Designing a minibinder against IscA

The surface that the binder covered on IscA, an iron-binding protein of Fe-S cluster assembly from Actinomycetes, consisted of an exposed strand edge, the loops beside it and a neighbouring stretch near the end of the chain. It mixed hydrophobic side chains with charged ones. Every structure and outcome here was computed, with effects on binding inferred from modelled complexes and never measured.

The target sequence was: MLTIEPAAARAIVDLVASEGAAPEGGLRVQALAGSSPEQPMVTVSVSPSATEIDTVFVDEDTAARVFVDQATADVVDGRTLSLEEREPPRFAVR

The starting binder, 77 residues long, was: MPSEKEKKRDRKIARSALKAVEEHGGNVDPASSSEDEELKKLFDEMDEIMEKWRKKGDFEKMIKEVKEAVERFIKKQ

Structure prediction before any mutation:
């Protein structure tokens, strides 16, 4: 339901490892208040584990993990998590 | 051009982003590929401010500058 681009998947794995959250950690993507599927606006952070009610997306090539709650799942459904080409690189939902 | 409903939504999103930064500091980043050009500009500015102060470790200055950027955005809406 959420597509993770290869560059974003590798960045997640690297970030999780650098934060000491490997191997179960992942990128928490959280919808901001007021966001919608038409205008998906999120924050990202490293989380050491999913909660019991999280939806977990896993990139099969890298094992990168993305954690979202139900409200965020609805906002990012059908979207792509990508890594913007800039210095420093930044995650985006497209 | 954004409607008044869309402007109200953008202000709500901007306030929510500020709260996230205040609560989580350097451990959370705003991320979006919004079609709303003005909100995208705000998030780009916030990211630049946060990156500048993350290198220096001055959380209070980061929060102050992010808050000022959000307040300017809200005032223009």
């Amino acid at each position: 339901m959420l597509t993770i681009e290869p560059a974003a998947a590798r960045a997640i794995v690297d970030l999780v490892a650098s934060e000491g959250a490997a191997p179960e950690g992942g990128l928490r993507v959280q919808a901001l208040a007021g966001s919608s599927p038409e205008q998906p606006m999120v924050t990202v952070s490293v989380s050491p584990s999913a909660t019991e009610i999280d939806t977990v997306f896993v990139d099969e090539d890298t094992a990168a993990r993305v954690f979202v709650d139900q409200a965020t799942a609805d906002v990012v459904d059908g979207r792509t998590l990508s890594l913007e080409e800039r210095e420093p690189p930044r995650f985006a939902v497209r | 051009m954004p409607s008044e409903k869309e402007k109200k939504r953008d202000r709500k999103i901007a306030r929510s982003a500020l709260k996230a930064v205040e609560e989580h500091g350097g451990n959370v980043d705003p991320a979006s590929s919004s079609e709303d050009e003005e909100l995208k500009k705000l998030f780009d500015e916030m990211d630049e401010i946060m990156e500048k102060w993350r290198k220096k470790g001055d959380f209070e200055k980061m929060i102050k500058e992010v808050k000022e950027a959000v307040e300017r955005f809200i005032k223009k809406q």

At the outset, the binder's first helix lay against target Leu32, Ala33 and Gly34. A short binder strand paired with the target's strand edge, Asp29 and Ala31 making backbone hydrogen bonds to target Val44 and Val42. From the binder's second helix, Leu39 and Phe43 covered target Met41, while Asp44 and Asp47 formed salt bridges with target arginines. This design served as the first lead, and each new design was made from the current lead and compared with it.

1. Valine in place of Ala31, on the binder's strand, together with asparagine in place of Phe43, on its second helix, underperformed in silico. The alanine had rested on target Val42, and the phenylalanine on target Leu32 and Met41. The variant could not be placed reliably on the target. Crowding at the strand or loss of hydrophobic cover could have been responsible, and neither mutation was kept.

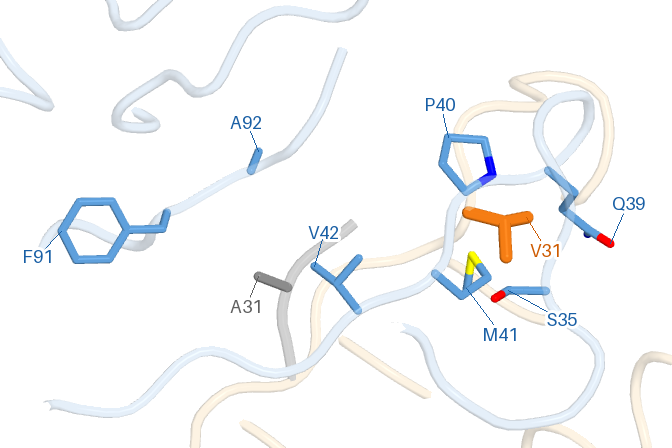
Valine (orange) in place of Ala31 (gray), overlaid on the earlier design's pose, with target residues including Met41, Val42 and Phe91 in blue. Each close-up shows one of several predicted models, with close polar atoms joined by dashes; the discussion ignores those that don't recur across predictions.

2. Lysine in place of Asn27, in the loop before the binder's strand, left predicted binding about the same. The asparagine had only grazed target Val44, Ser45 and Val46, whereas the lysine formed a salt bridge with target Glu19. Exposed charge pairs often gain little over contact with water, which may have applied here. Asn27 stayed.

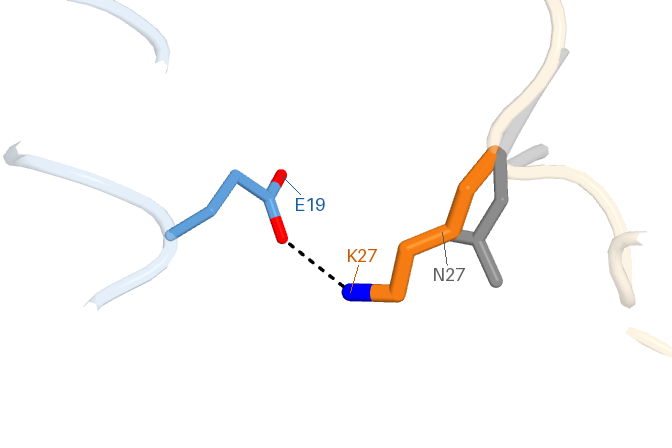
Lysine in place of Asn27, with target Glu19.

3. Leucine in place of Ser33 and glutamine in place of Ser34, both in the loop after the binder's strand, were predicted to weaken binding. Ser33 had lightly touched target Pro40 and Val93, and Ser34 had leaned on target Met41. No dependable model of the complex emerged, so the cause remained uncertain, and both serines were retained.

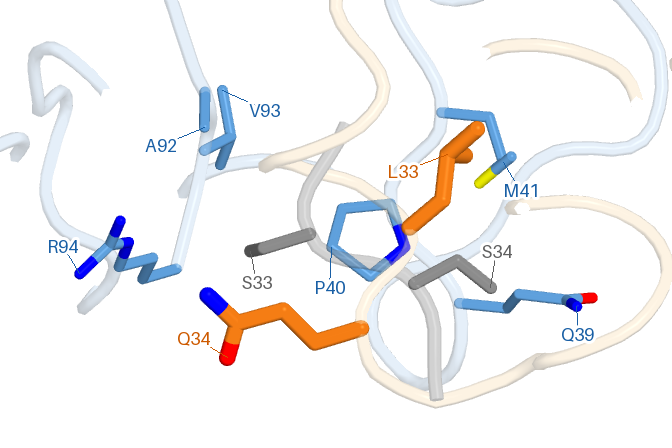
Leucine and glutamine in place of Ser33 and Ser34, overlaid on the earlier pose, with target Pro40, Met41 and Val93.

4. Tryptophan in place of the binder's strand residue Asp29, with valine in place of loop residue Ser33, performed on a par with the current lead in silico. The tryptophan preserved the backbone bond to target Val44 and lay against target Leu15, Val44 and Ser45. The valine reached target Met41, Ala92 and Val93, while binder Val28 left target Ser45. The added contact brought no evident benefit, and the pair was set aside.

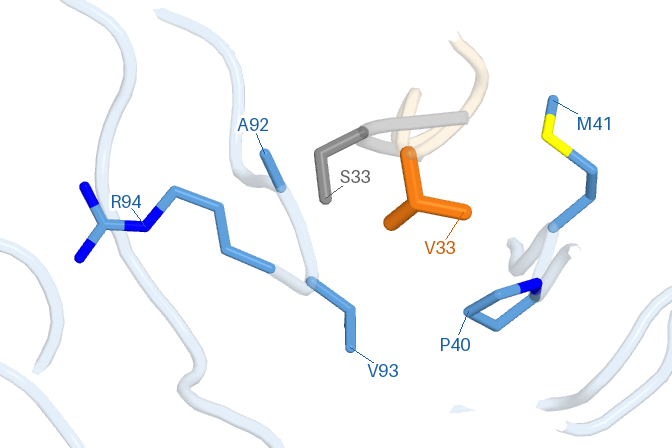
Valine in place of Ser33, with target Met41, Ala92 and Val93.

5. Phenylalanine in place of Pro30, within the binder's strand, was predicted to strengthen binding. The proline had hardly met the target, but the aromatic ring settled on target Thr43. Binder Ala31 gained contact with target Ala92, although binder Val28 lost target Ser45 and binder Asp47 lost its bridge to target Arg86. Proline fits poorly in strands, so backbone geometry may have helped along with packing. This became the current lead.

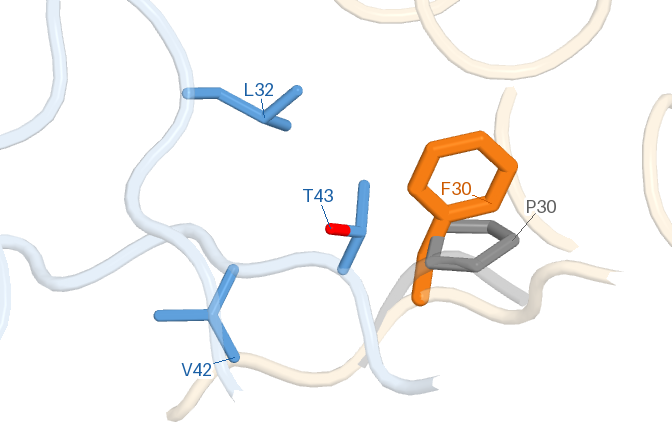
Phenylalanine in place of Pro30, with target Leu32, Val42 and Thr43.

6. Glutamine in place of Ala17, on the binder's first helix, and histidine in place of Phe43, on its second, underperformed in silico. Ala17 had sat against target Leu32, while Phe43 in this lead only brushed target Leu32, Met41 and Arg90. The variant had no trustworthy placement and was dropped. Polar groups near the target's leucine plausibly hurt, but neither mutation could be singled out.

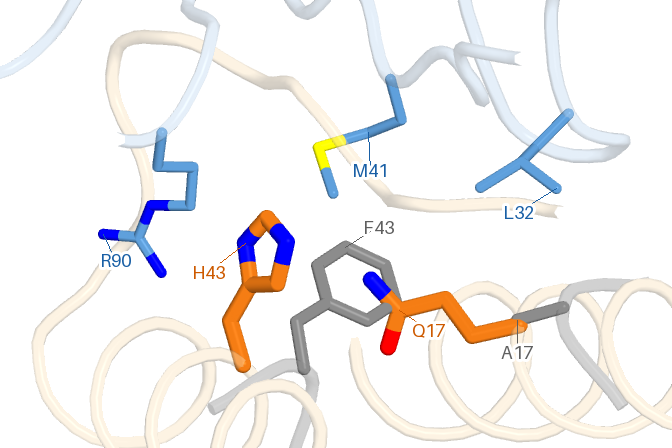
Histidine in place of Phe43 and glutamine in place of Ala17, with target Leu32, Met41 and Arg90.

7. With methionine in place of Asp47, on the second helix, the binder outperformed the current lead in silico. The aspartate's salt bridge to target Arg90 gave way to methionine packing against that residue, and binder Asp44 lost its bridge there too. Arginine has a long hydrocarbon stem, and covering it may have been worth more than the charge pairing. Met47 was carried forward.

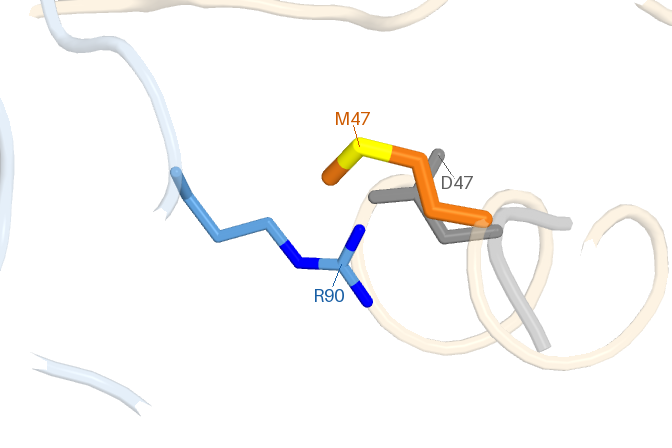
Methionine in place of Asp47, with target Arg90.

8. Aspartate in place of Val28, just before the binder's strand, was predicted to weaken binding. Both side chains lay against target Thr43, but in the variant binder Ala17 lost touch with target Leu32. Partly burying a carboxylate where a hydrophobic group had been was probably costly, and the valine stayed.

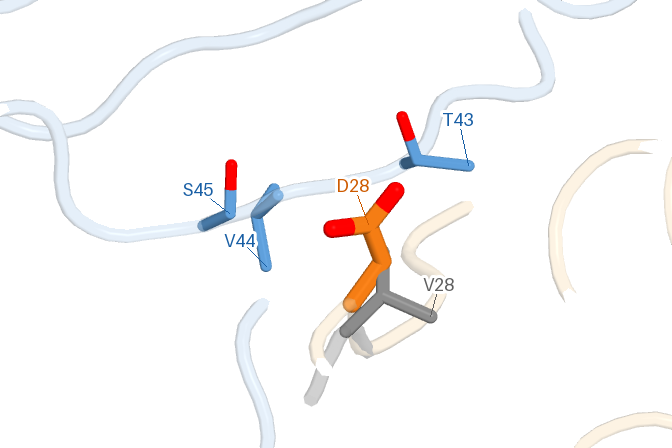
Aspartate in place of Val28, with target Thr43, Val44 and Ser45.

9. Valine in place of binder Ala31, this time alone, underperformed in silico. It kept the alanine's backbone bond to target Val42 and its contacts with target Phe91 and Ala92, and also pressed on target Val42, Val44 and Val93. However, binder Ser32 and Phe43 came off target Met41, and binder Ser33 lost a backbone bond to target Val93. The branched side chain seemed to wedge its neighbours away, and it was not kept.

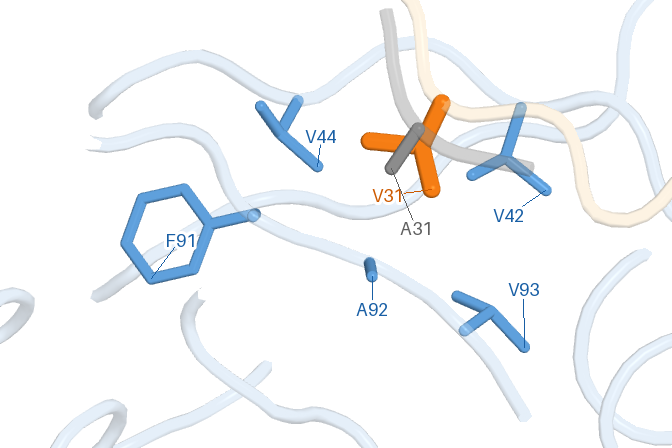
Valine in place of Ala31, with target Val42, Val44, Phe91, Ala92 and Val93.

10. Valine in place of Lys12, on the binder's first helix, and methionine in place of Ser32, on its strand, were together predicted to strengthen binding. The valine held the lysine's contact with target Ala33 but not Gly34, and the methionine offered target Met41 a larger hydrophobic partner than serine. Binder Ser33 switched its backbone bond from target Val93 to Pro40, and binder Ser34 moved from target Met41 to Gln39. Binder Asp44 regained target Arg90, while binder Ala17 lost target Leu32. Both mutations entered the lead, their separate contributions unknown.

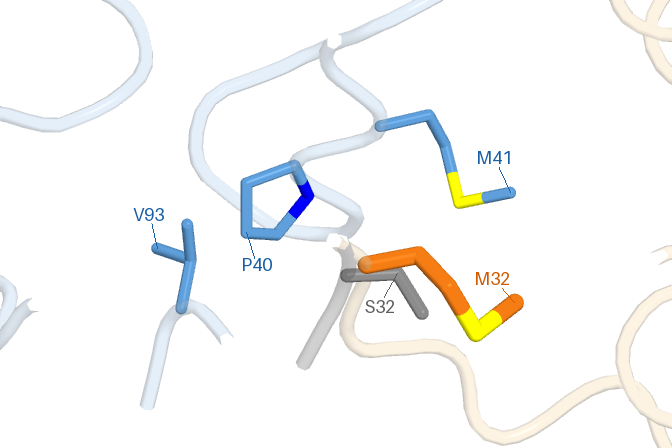
Methionine in place of Ser32, with target Pro40, Met41 and Val93.

11. Leucine in place of Asp29, on the binder's strand, was predicted to weaken binding sharply. The backbone bond to target Val44 survived, and the leucine added side-chain contact there. Farther off, binder Glu51 lost both its contact with target Pro88 and its salt bridge to target Arg90, and binder Ser34 left target Gln39. These losses suggested that the binder had shifted as a whole. Asp29 remained.

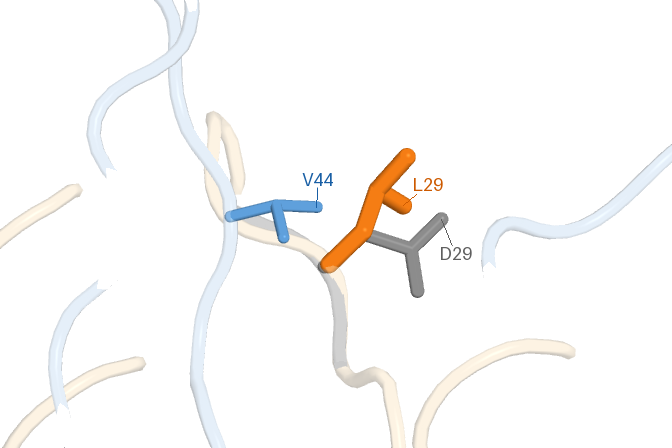
Leucine in place of Asp29, with target Val44.

12. Arginine in place of Val12 on the binder's first helix, combined with leucine in place of Asp29, underperformed by a wide margin in silico. The arginine lay on target Gly34, whereas the valine had touched Ala33, and the leucine maintained the backbone bond to target Val44. Binder Phe30, Ser34 and Glu51 parted from target Leu32, Gln39 and Arg90, respectively. Since leucine alone had already brought a large setback, the arginine could not be blamed. Neither was adopted.

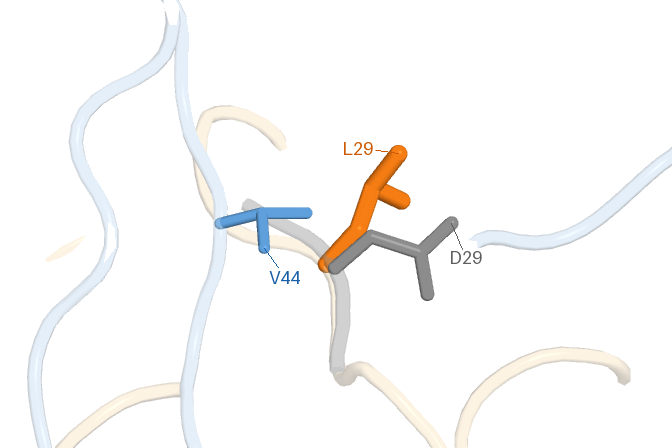
Leucine in place of Asp29 in the paired design, with target Val44.

13. Glycine in place of Glu35, in the loop before the binder's second helix, and threonine in place of Val66, on its third helix, outperformed the current lead in silico. Neither position consistently touched the target, before or after. Elsewhere, binder Ala17 returned to target Leu32, binder Asp29 bridged to target Arg90, and binder Ser33 recovered its backbone bond to target Val93. Binder Phe30, Phe43 and Asp44 lost target Leu32, Met41 and Arg90, respectively. The contacts gave no clear explanation, though glycine may have let the loop relax. Both mutations were kept.

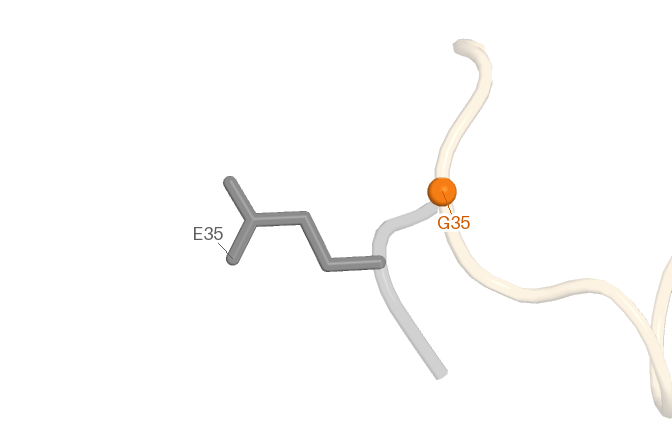
Glycine in place of Glu35, with no target residue near enough to draw.

14. Leucine in place of binder Asp29, made on this new lead, left predicted binding essentially unchanged. It exchanged the salt bridge to target Arg90 for packing against target Val44, with the backbone bond intact. The contrast with its earlier result suggested that its cost depended on the rest of the binder. The lead kept its aspartate.

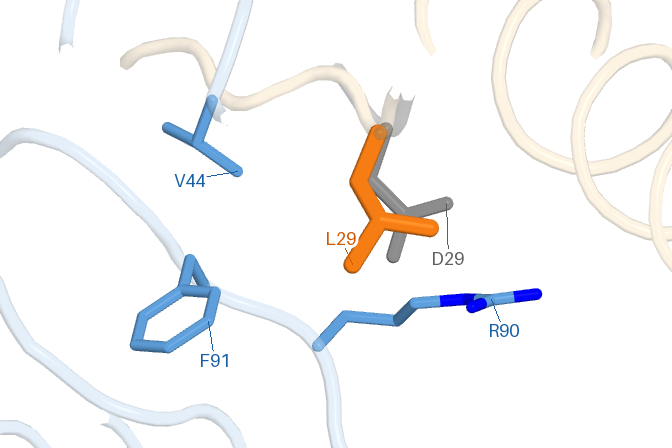
Leucine in place of Asp29, with target Val44, Arg90 and Phe91.

15. Methionine in place of Leu39, on the binder's second helix, was predicted to strengthen binding. Like the leucine, it rested on target Met41, but binder Asp36 and Phe43 now joined it there, and binder Ile13 met target Leu32. The flexible, unbranched side chain may have let its neighbours close around this hydrophobic patch. The design became the current lead.

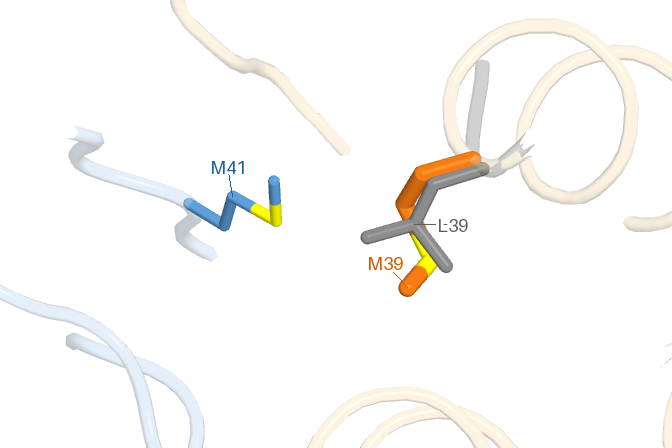
Methionine in place of Leu39, with target Met41.

16. Glutamate in place of Asp44 and arginine in place of Met50, both on the binder's second helix, underperformed badly in silico. The glutamate kept the salt bridge to target Arg86 and also reached Arg90, while binder position 50 had no lasting target contact in either form. Yet binder Ile13 and Ala17 withdrew from target Leu32, and binder Asn27 lost a hydrogen bond to target Glu19. Disturbed packing within the binder was one possible cause. The pair was discarded.

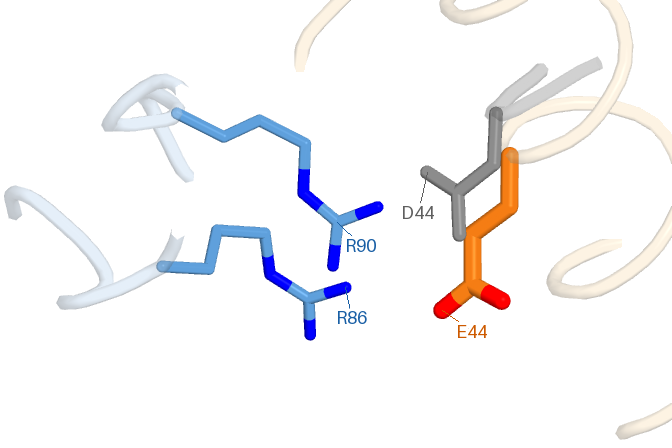
Glutamate in place of Asp44, with target Arg86 and Arg90.

17. Glutamine in place of Arg9, on the binder's first helix, made little difference in silico. The arginine had hydrogen-bonded to target Gln39, whereas the glutamine lay against target Gly34 and bonded to its backbone. The trade of polar contacts appeared even, and Arg9 stayed.

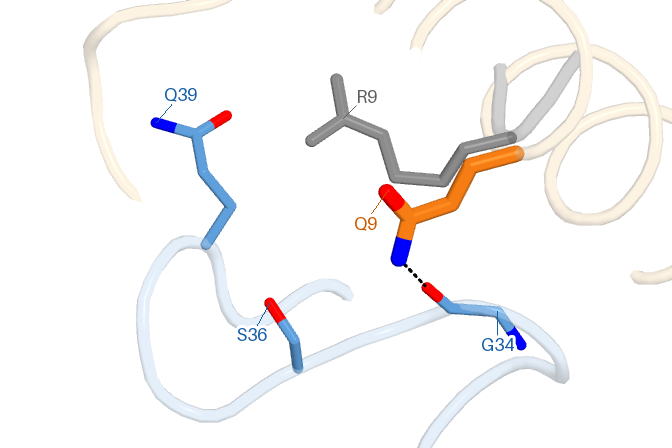
Glutamine in place of Arg9, with target Gly34, Ser36 and Gln39.

18. Asparagine in place of binder Arg9, with methionine in place of strand residue Ala31, was predicted to weaken binding greatly. The asparagine traded target Gln39 for Gly34, much as glutamine had. The methionine kept the backbone bond and spread beyond the alanine's contacts, as far as target Val29 and Leu81. Meanwhile binder Met32 lost its backbone bond to target Val93, binder Lys40 its bridge to target Glu84, and binder Ala17 its contact with target Leu32. Given the valine result, bulk at position 31 was the likelier cause, though it was not isolated here. Neither mutation was kept.

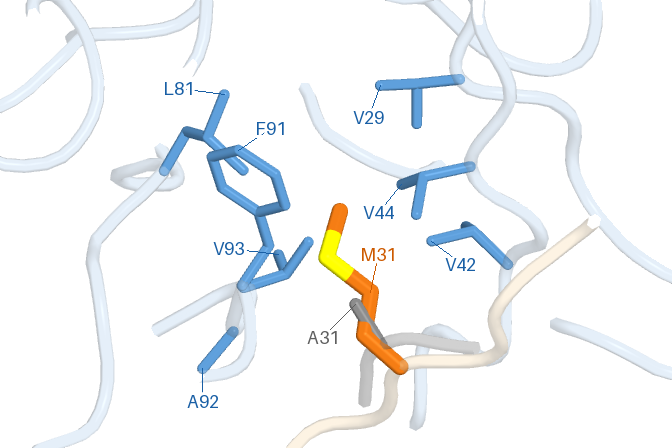
Methionine in place of Ala31, with target Val29, Val42, Val44, Leu81 and Phe91 to Val93.

The best overall was design 15, which far outperformed the starting binder in silico. It carried the new residues Val12, Phe30, Met32, Gly35, Met39, Met47 and Thr66.

Its sequence was: MPSEKEKKRDRVIARSALKAVEEHGGNVDFAMSSGDEEMKKLFDEMMEIMEKWRKKGDFEKMIKETKEAVERFIKKQ

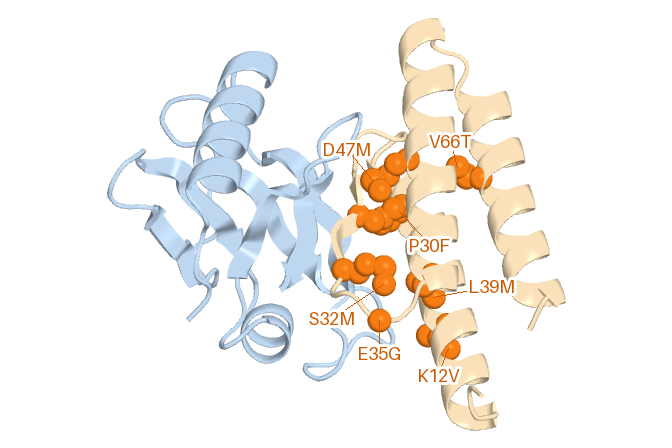
The whole final complex, with the target in pale blue, the binder in pale orange and side chains that differ from the start as orange spheres.

What, then, did this target want from a binder? The predictions favored a short strand and adjoining loop, binder residues 29 to 33, whose backbone bonded to target Val44, Val42, Val93 and Pro40. Along that stretch they preferred phenylalanine to proline at binder position 30 and valine to aspartate at neighbouring position 28, both over target Thr43, and a small alanine at position 31.

Around the strand, the predictions favored hydrophobic cover for target Leu32 and Met41, supplied by binder Ile13, Ala17, Met32, Met39 and Phe43, with binder Ser16 hydrogen-bonded to the backbone of target Ala33. Against target Arg90 they preferred methionine to aspartate at binder position 47. The salt bridges of the final model came from binder Lys40, Asp44 and Glu51, paired with target Glu84, Arg86 and Arg90.

The models disfavored bulk at binder position 31 and a negative charge at 28. Polar replacements at 17 and 43 also looked risky, although they appeared only in paired mutations, and leucine at 29 was neutral at best. Above all, a new local contact was seldom enough, and the predictions favored side chains that fitted while leaving the binder well seated on the strand edge and the hydrophobic patch beside it.